# Shaping a minibinder to the helical surface of hemerythrin

The surface covered by this binder is a largely nonpolar patch on a hemerythrin from Chromatiaceae. Two helical stretches and a neighboring loop supply methionines, prolines, alanines and branched hydrophobic side chains, with a few polar groups among them. The binder is a 63-residue helical miniprotein. All structures and effects described here come from computation and interface scoring, not from experiment.

Target sequence: MPESIAETLAADHRRCDRLLALVETRTGRNDWALVASDASALEQAMEKHLRFEEESLFPPLEQAMPMAKGPTGVMRMEHAQIRQLLGDLIAATEARDTDDCLGLLETLHLVIQQHNAKEEAILYPMADAALGPQAPALLAHLAGQ

Starting binder: MYSEAAEKLLEKKLDYLFEQVTDLPEAVKEKLKKSVEDFLEEADDSSEEALEIVIDFLGGFFD

Computed backbone of the complex, before any changes:
């Protein structure tokens, strides 16, 4: 019954992936009112996910497994990159700049896909291994939002 | 498809990681190993890129 860190956060990755795909589709159709609201929803979903990792997942993982500081450092750098791209996307949607939006969405797709692959293949299984008994309490914080 | 050299590099990095994190239960080590294997098997014609991503990321454990 209790889901693992990997299962829970991979599902959250799928939620964010679906929001990204929606923004991509509506940008291609120039549905700007919908694009603006969908891009905001994507940014909010991503921020919730990234903050959970930075505030609730990475610190206890690093404490339990000091070697994880290398990989989590990489993830934090990629989080900053993703936030910058999301901010640029929001600005491009406000400007109704189709070409800029599509380029940013293509970049976001690649960056997020590679980022998620590292977490799902390596980091999340390591976190389940290192944090097993703590996982339910940690995951309740994400779900409680 | 990934090269024989890249596959051997992955095996070396996994072995080294498990040597450095010796207090993990064996069942947990097996779970991590399977997760990496499943990731690589799910990669199709882009397997070499996926392997490079995993290898580069594993390097972070040693820095």
């Amino acid at each position: 019954m209790p889901e693992s860190i990997a299962e829970t956060l991979a599902a959250d990755h799928r939620r964010c992936d679906r929001l990204l795909a929606l923004v991509e589709t509506r940008t291609g159709r120039n549905d700007w009112a919908l694009v603006a609201s969908d891009a905001s929803a994507l940014e909010q979903a991503m921020e919730k996910h990234l903050r959970f990792e930075e505030e609730s997942l990475f610190p206890p993982l690093e404490q339990a497994m000091p070697m994880a500081k290398g990989p989590t450092g990489v993830m934090r750098m990629e989080h900053a990159q993703i936030r910058q791209l999301l901010g640029d996307l929001i600005a491009a949607t406000e400007a109704r700049d189709t070409d800029d939006c599509l380029g940013l969405l293509e970049t976001l797709h690649l960056v997020i896909q590679q980022h998620n692959a590292k977490e799902e293949a390596i980091l999340y299984p390591m976190a389940d291994a290192a944090l097993g008994p703590q996982a339910p309490a940690l995951l309740a914080h994400l779900a409680g939002q | 498809m990934y090269s024989e050299a890249a596959e051997k590099l992955l095996e070396k990095k996994l072995d080294y990681l498990f040597e450095q994190v010796t207090d993990l239960p064996e069942a947990v080590k097996e779970k991590l190993k399977k997760s990496v294997e499943d990731f690589l098997e799910e990669a199709d014609d882009s397997s070499e890129e996926a392997l490079e991503i995993v290898i580069d990321f594993l390097g972070g454990f040693f820095d």

Residues numbered 65 and above belong to the target, and lower numbers to the binder. At the start, the binder's second helix lies along Ala117, Ala121, Ile122 and Pro125, while its third reaches from Gln114 across to Met67 and Pro71. Each mutant is compared with the parent sequence, meaning the best design so far.

## D23G and D44G

This double substitution gives a predicted gain. Neither loop aspartate has a steady contact with the target. Afterwards, Gly23 brushes the target's Met67 and the binder's Leu24 settles against it too, while Gly44 makes no lasting contact. Added flexibility may help the loop approach the methionine, but the two effects cannot be separated. Both glycines enter the parent sequence.

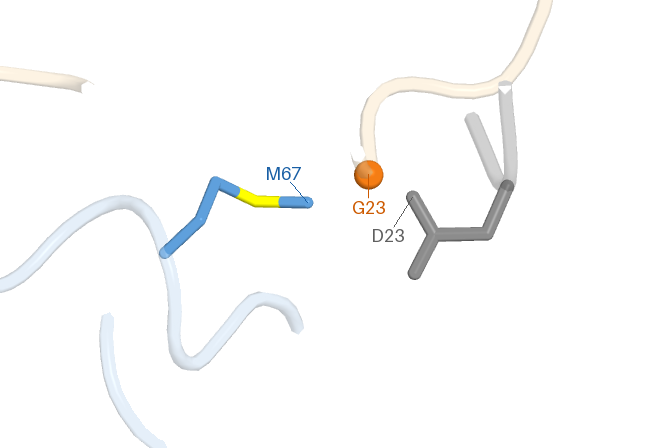
D23G near Met67, with the old binder laid onto the new pose; close-ups show old side chains in gray, new ones in orange and target residues in blue. The close-ups each come from a single predicted structure, whose polar contacts are dashed; only those that persist from model to model count as bonds in the text.

## F57Y and F61M

The mutant scores far below the parent sequence and cannot be placed reliably on the target. The binder's Phe57 normally nestles among Pro71, Val74, Met75, Lys118, Ile122 and Leu123, while Phe61 covers Met67, Pro71, Ile122 and Met126. Burying a hydroxyl or losing a flat ring could each be costly in such nonpolar surroundings. Both phenylalanines stay.

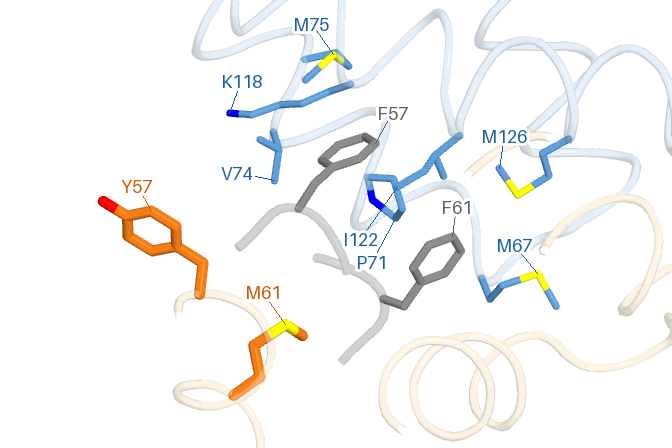
F57Y and F61M laid onto the earlier pose, with target residues including Met67, Pro71 and Ile122.

## F39K

A large predicted loss follows, with no dependable bound pose. The binder's Phe39 rests on Ala117 and Ala121, whose small side chains leave room for a broad ring. Lysine probably covers them poorly, and it brings a charge to a nonpolar spot.

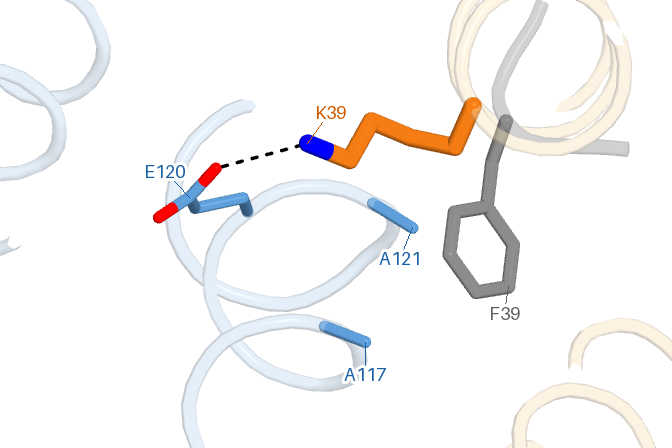
F39K beside the target's Ala117, Glu120 and Ala121.

## P25A and K31E

Together these are far inferior by the score, and the binder's placement becomes uncertain. In the parent sequence, Pro25 only grazes the target's Met65, and Lys31 does likewise at Pro125 and Ala129. Such light contacts do not explain the loss, though a loosened loop or the reversed charge might contribute.

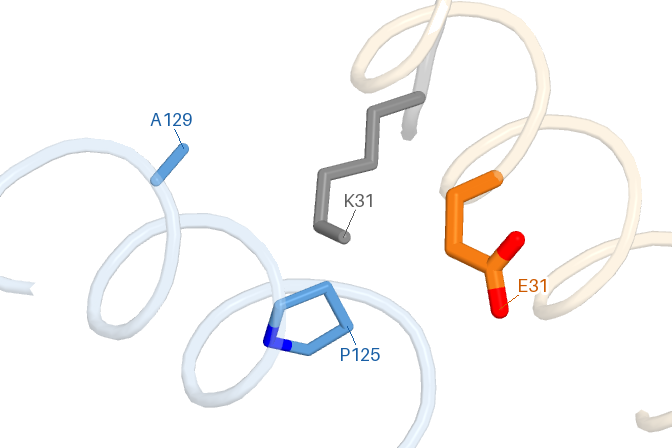
K31E near the target's Pro125 and Ala129.

## K31R

The score is essentially unchanged. Arginine replaces the lysine's glancing contacts at Pro125 and Ala129 with firmer ones at Asp128 and Ala129. A positive group near the target's aspartate looks attractive, but brings no clear predicted benefit, so Lys31 remains.

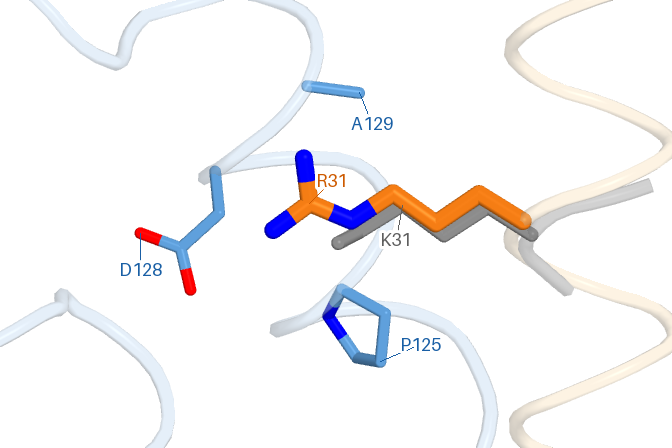
K31R with the target's Pro125, Asp128 and Ala129.

## F39I

The modelled interface deteriorates. Isoleucine keeps the contact with Ala121 but misses Ala117. Elsewhere, some contacts form and others break, including that between the binder's Phe61 and the target's Met126. Hydrophobicity alone seems insufficient at position 39, where the ring's reach probably matters too.

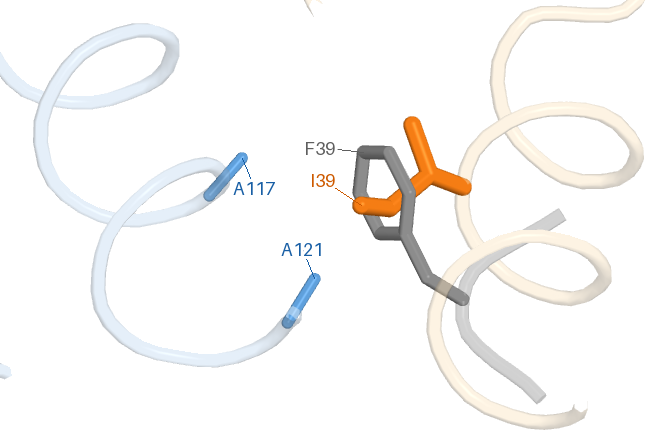
F39I over the target's Ala117 and Ala121.

## F39N

Asparagine is predicted to impair binding severely. Like isoleucine, it touches Ala121 and loses Ala117, but it also sets a polar amide against a methyl group. The three replacements together suggest that this site needs both breadth and nonpolar character, and Phe39 is retained.

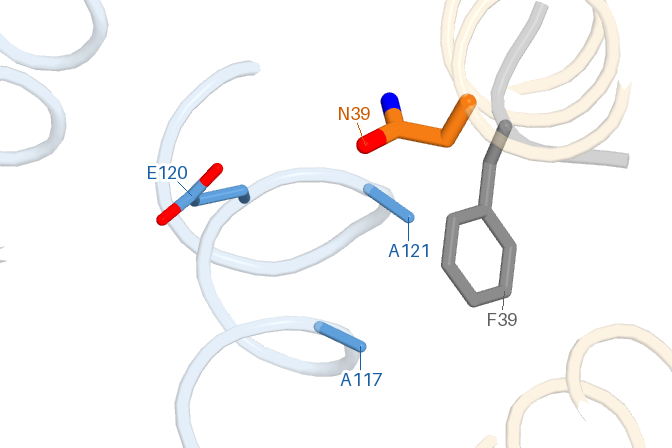
F39N alongside the target's Ala117, Glu120 and Ala121.

## F61I

This substitution scores far below the parent sequence. Isoleucine reaches only Pro71, giving up Met67, Ile122 and Met126. The binder's phenylalanine bridges the target's two helical stretches, a gap that a short, branched side chain apparently cannot span.

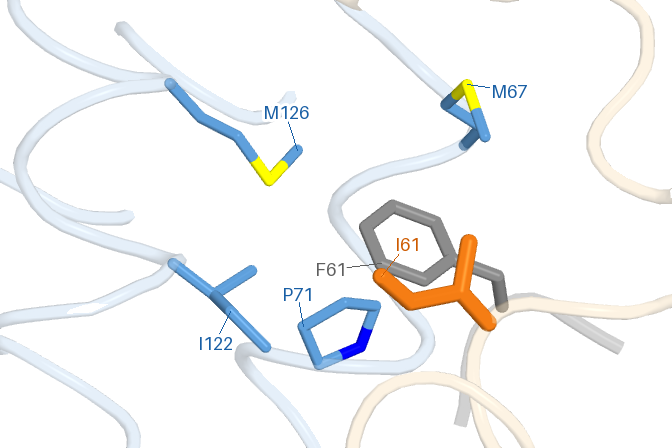
F61I among the target's Met67, Pro71, Ile122 and Met126.

## L32M and F61I

The pair produces a large predicted loss and no trustworthy pose. In the parent sequence, Leu32 sits against the target's Ile122, Pro125 and Met126, sharing part of that surface with Phe61. Since F61I is already very damaging alone, this result says little about methionine at position 32. Neither substitution is kept.

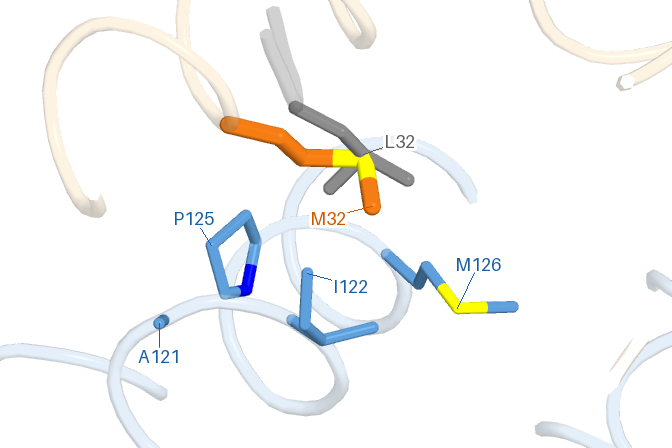
L32M near the target's Ala121, Ile122, Pro125 and Met126.

## F61Y

Tyrosine is inferior by the score, though less so than isoleucine. Its ring meets Pro71 and Val74 but leaves Met67, Ile122 and Met126, while the binder's Phe62 picks up Met67. The hydroxyl may steer the ring away from the nonpolar hollow that phenylalanine fills, so Phe61 stays.

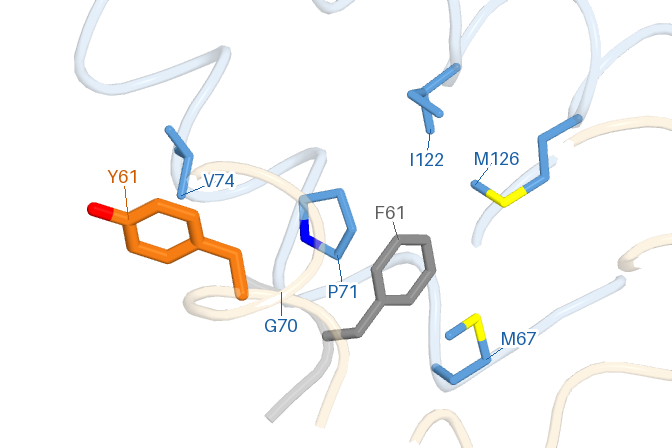
F61Y with surrounding target residues, including Met67, Pro71, Val74 and Met126.

## K31D and I53L

The mutant scores about level with the parent sequence. Leu53 lies against the target's Gln114 and Lys118 just as isoleucine does, and Asp31 keeps only a faint contact with Ala129. Unless the effects cancel, both are tolerated, which argues against negative charge alone explaining the loss with P25A and K31E. The parent sequence is unchanged.

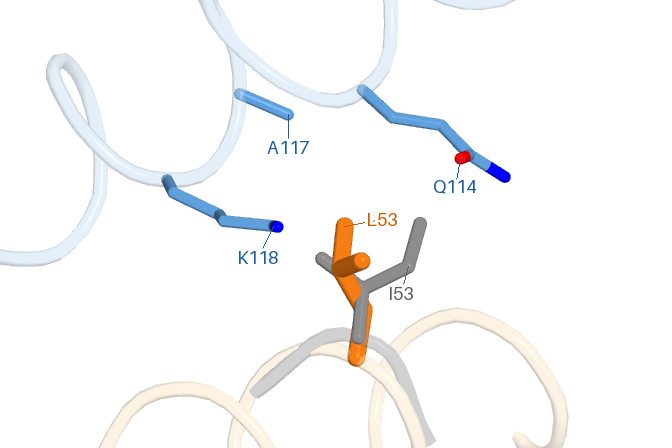
I53L beside the target's Gln114, Ala117 and Lys118.

## T22K

This loop substitution is predicted to improve binding. Thr22 has no steady target contact, and lysine only skims Met67. Nearby, the binder's Pro25 now rests on Met65, while Leu24 loosens its hold on Met67. The benefit may come from a shift of the loop, since the lysine itself touches so little. Lys22 is carried forward.

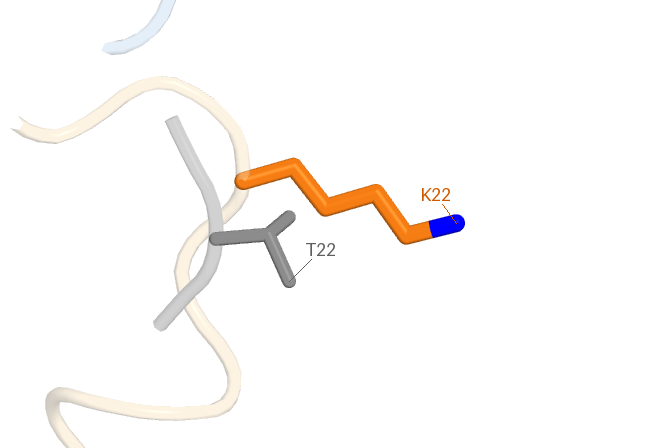
T22K, with no target residue close enough to be drawn.

## L24H and F57E

The modelled interface deteriorates sharply, leaving no reliable pose. The binder's Leu24 has only light contacts with Met65, Met67 and Met126, whereas Phe57 is surrounded by Pro71, Val74, Met75, Lys118 and Ile122. A carboxylate in that mostly nonpolar pocket is the likelier culprit, although neither substitution is tested alone. Both are dropped.

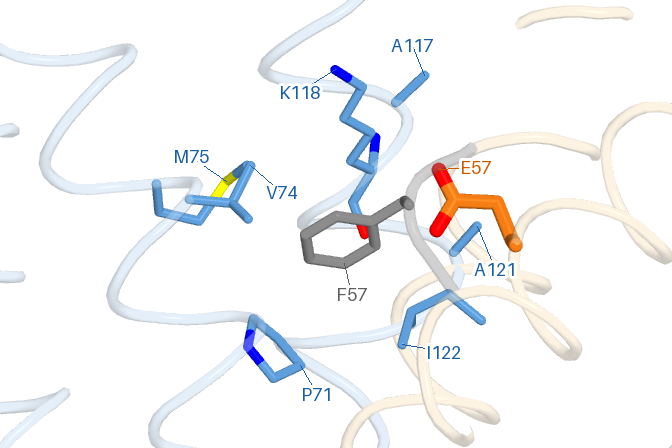
F57E laid onto the earlier pose, among target residues including Pro71, Val74, Met75 and Ile122.

## K31F

Phenylalanine here brings a large predicted loss, and the binder no longer has a well-defined placement. In the current parent sequence, Lys31 lies against the target's Pro125 and Ala129. The contacts offer no clear explanation, but tolerance of arginine, and of aspartate alongside I53L, suggests an exposed edge that suits polar groups better than a bulky ring.

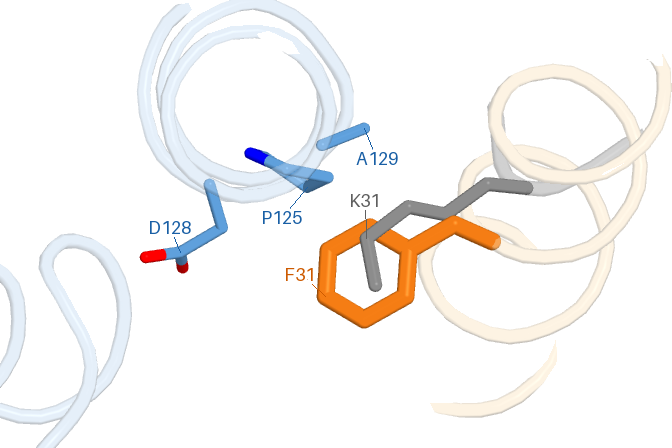
K31F near the target's Pro125, Asp128 and Ala129.

## V54I

The mutant is superior by the score. Val54 touches the target's Ile122 in the starting design, but has no steady contact in the current parent sequence. Isoleucine reaches both Ala121 and Ile122. Its extra carbon probably fills a small gap while preserving valine's branched, nonpolar character. Ile54 joins the parent sequence.

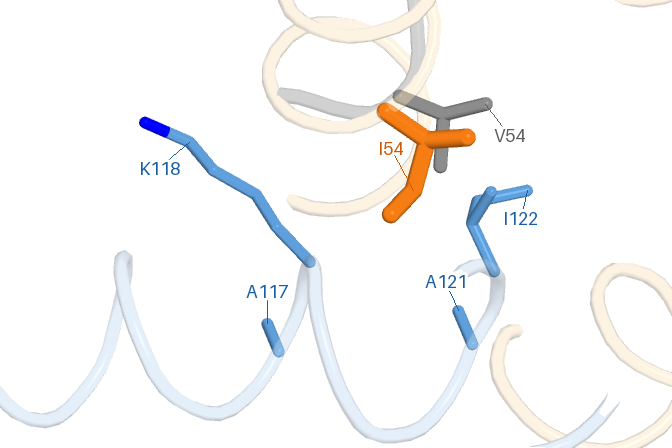
V54I facing the target's Ala117, Lys118, Ala121 and Ile122.

## F18L and G60H

This mutant scores above the parent sequence. Leu18 gives up the phenylalanine's contact with the target's Ile122. Meanwhile, histidine turns Gly60's slight contacts around Gly70, Pro71 and Val74 into closer packing against the latter two, and the binder's Phe39 gains Glu120. The imidazole plausibly covers surface that glycine leaves bare, but the gain belongs to the pair. Both are kept.

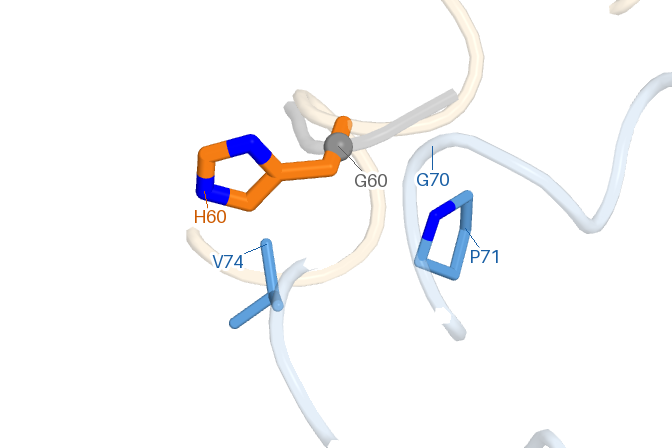
G60H beside the target's Gly70, Pro71 and Val74.

## The resulting design

The best design overall carries F18L, T22K, D23G, D44G, V54I and G60H. It scores far above the starting binder, and its interface is predicted with confidence.

Final binder: MYSEAAEKLLEKKLDYLLEQVKGLPEAVKEKLKKSVEDFLEEAGDSSEEALEIIIDFLGHFFD

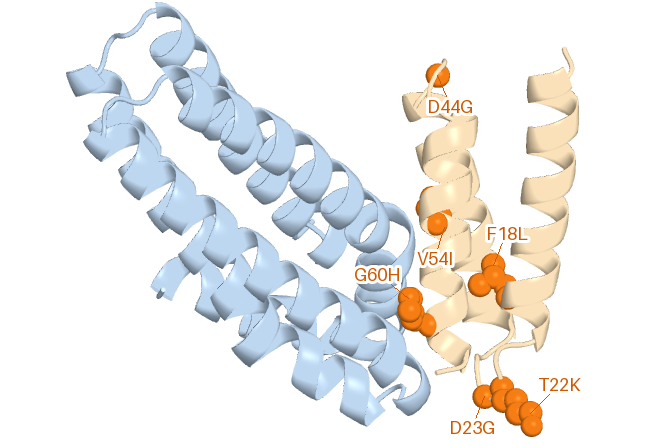
The final complex, with the target in pale blue, the binder in pale orange and side chains that differ from the start as orange spheres.

## What this target wants from a binder

The predictions favor three phenylalanines on the binder: Phe39 over Ala117 and Ala121, Phe57 in the pocket between Val74 and Ile122, and Phe61 bridging Met67 and Pro71 to Ile122 and Met126. Single substitutions support this at positions 39 and 61, while the evidence at 57 comes from double mutants.

Around these rings, the modelled interface uses aliphatic side chains. The binder's Leu32, Ile54 and Leu58 gather around the target's Ile122, with isoleucine preferred to valine at 54, and either isoleucine or leucine appears to suit position 53. Ser35 adds a hydrogen bond to the backbone of the target's Ala121.

At the margins, the predictions favor a polar residue such as lysine or arginine at 31, histidine at 60 together with Leu18, and a loop bearing Lys22 and Gly23 near the target's Met65 and Met67. They disfavor shrinking the central rings, adding hydroxyls or charges in their place, and putting phenylalanine at position 31.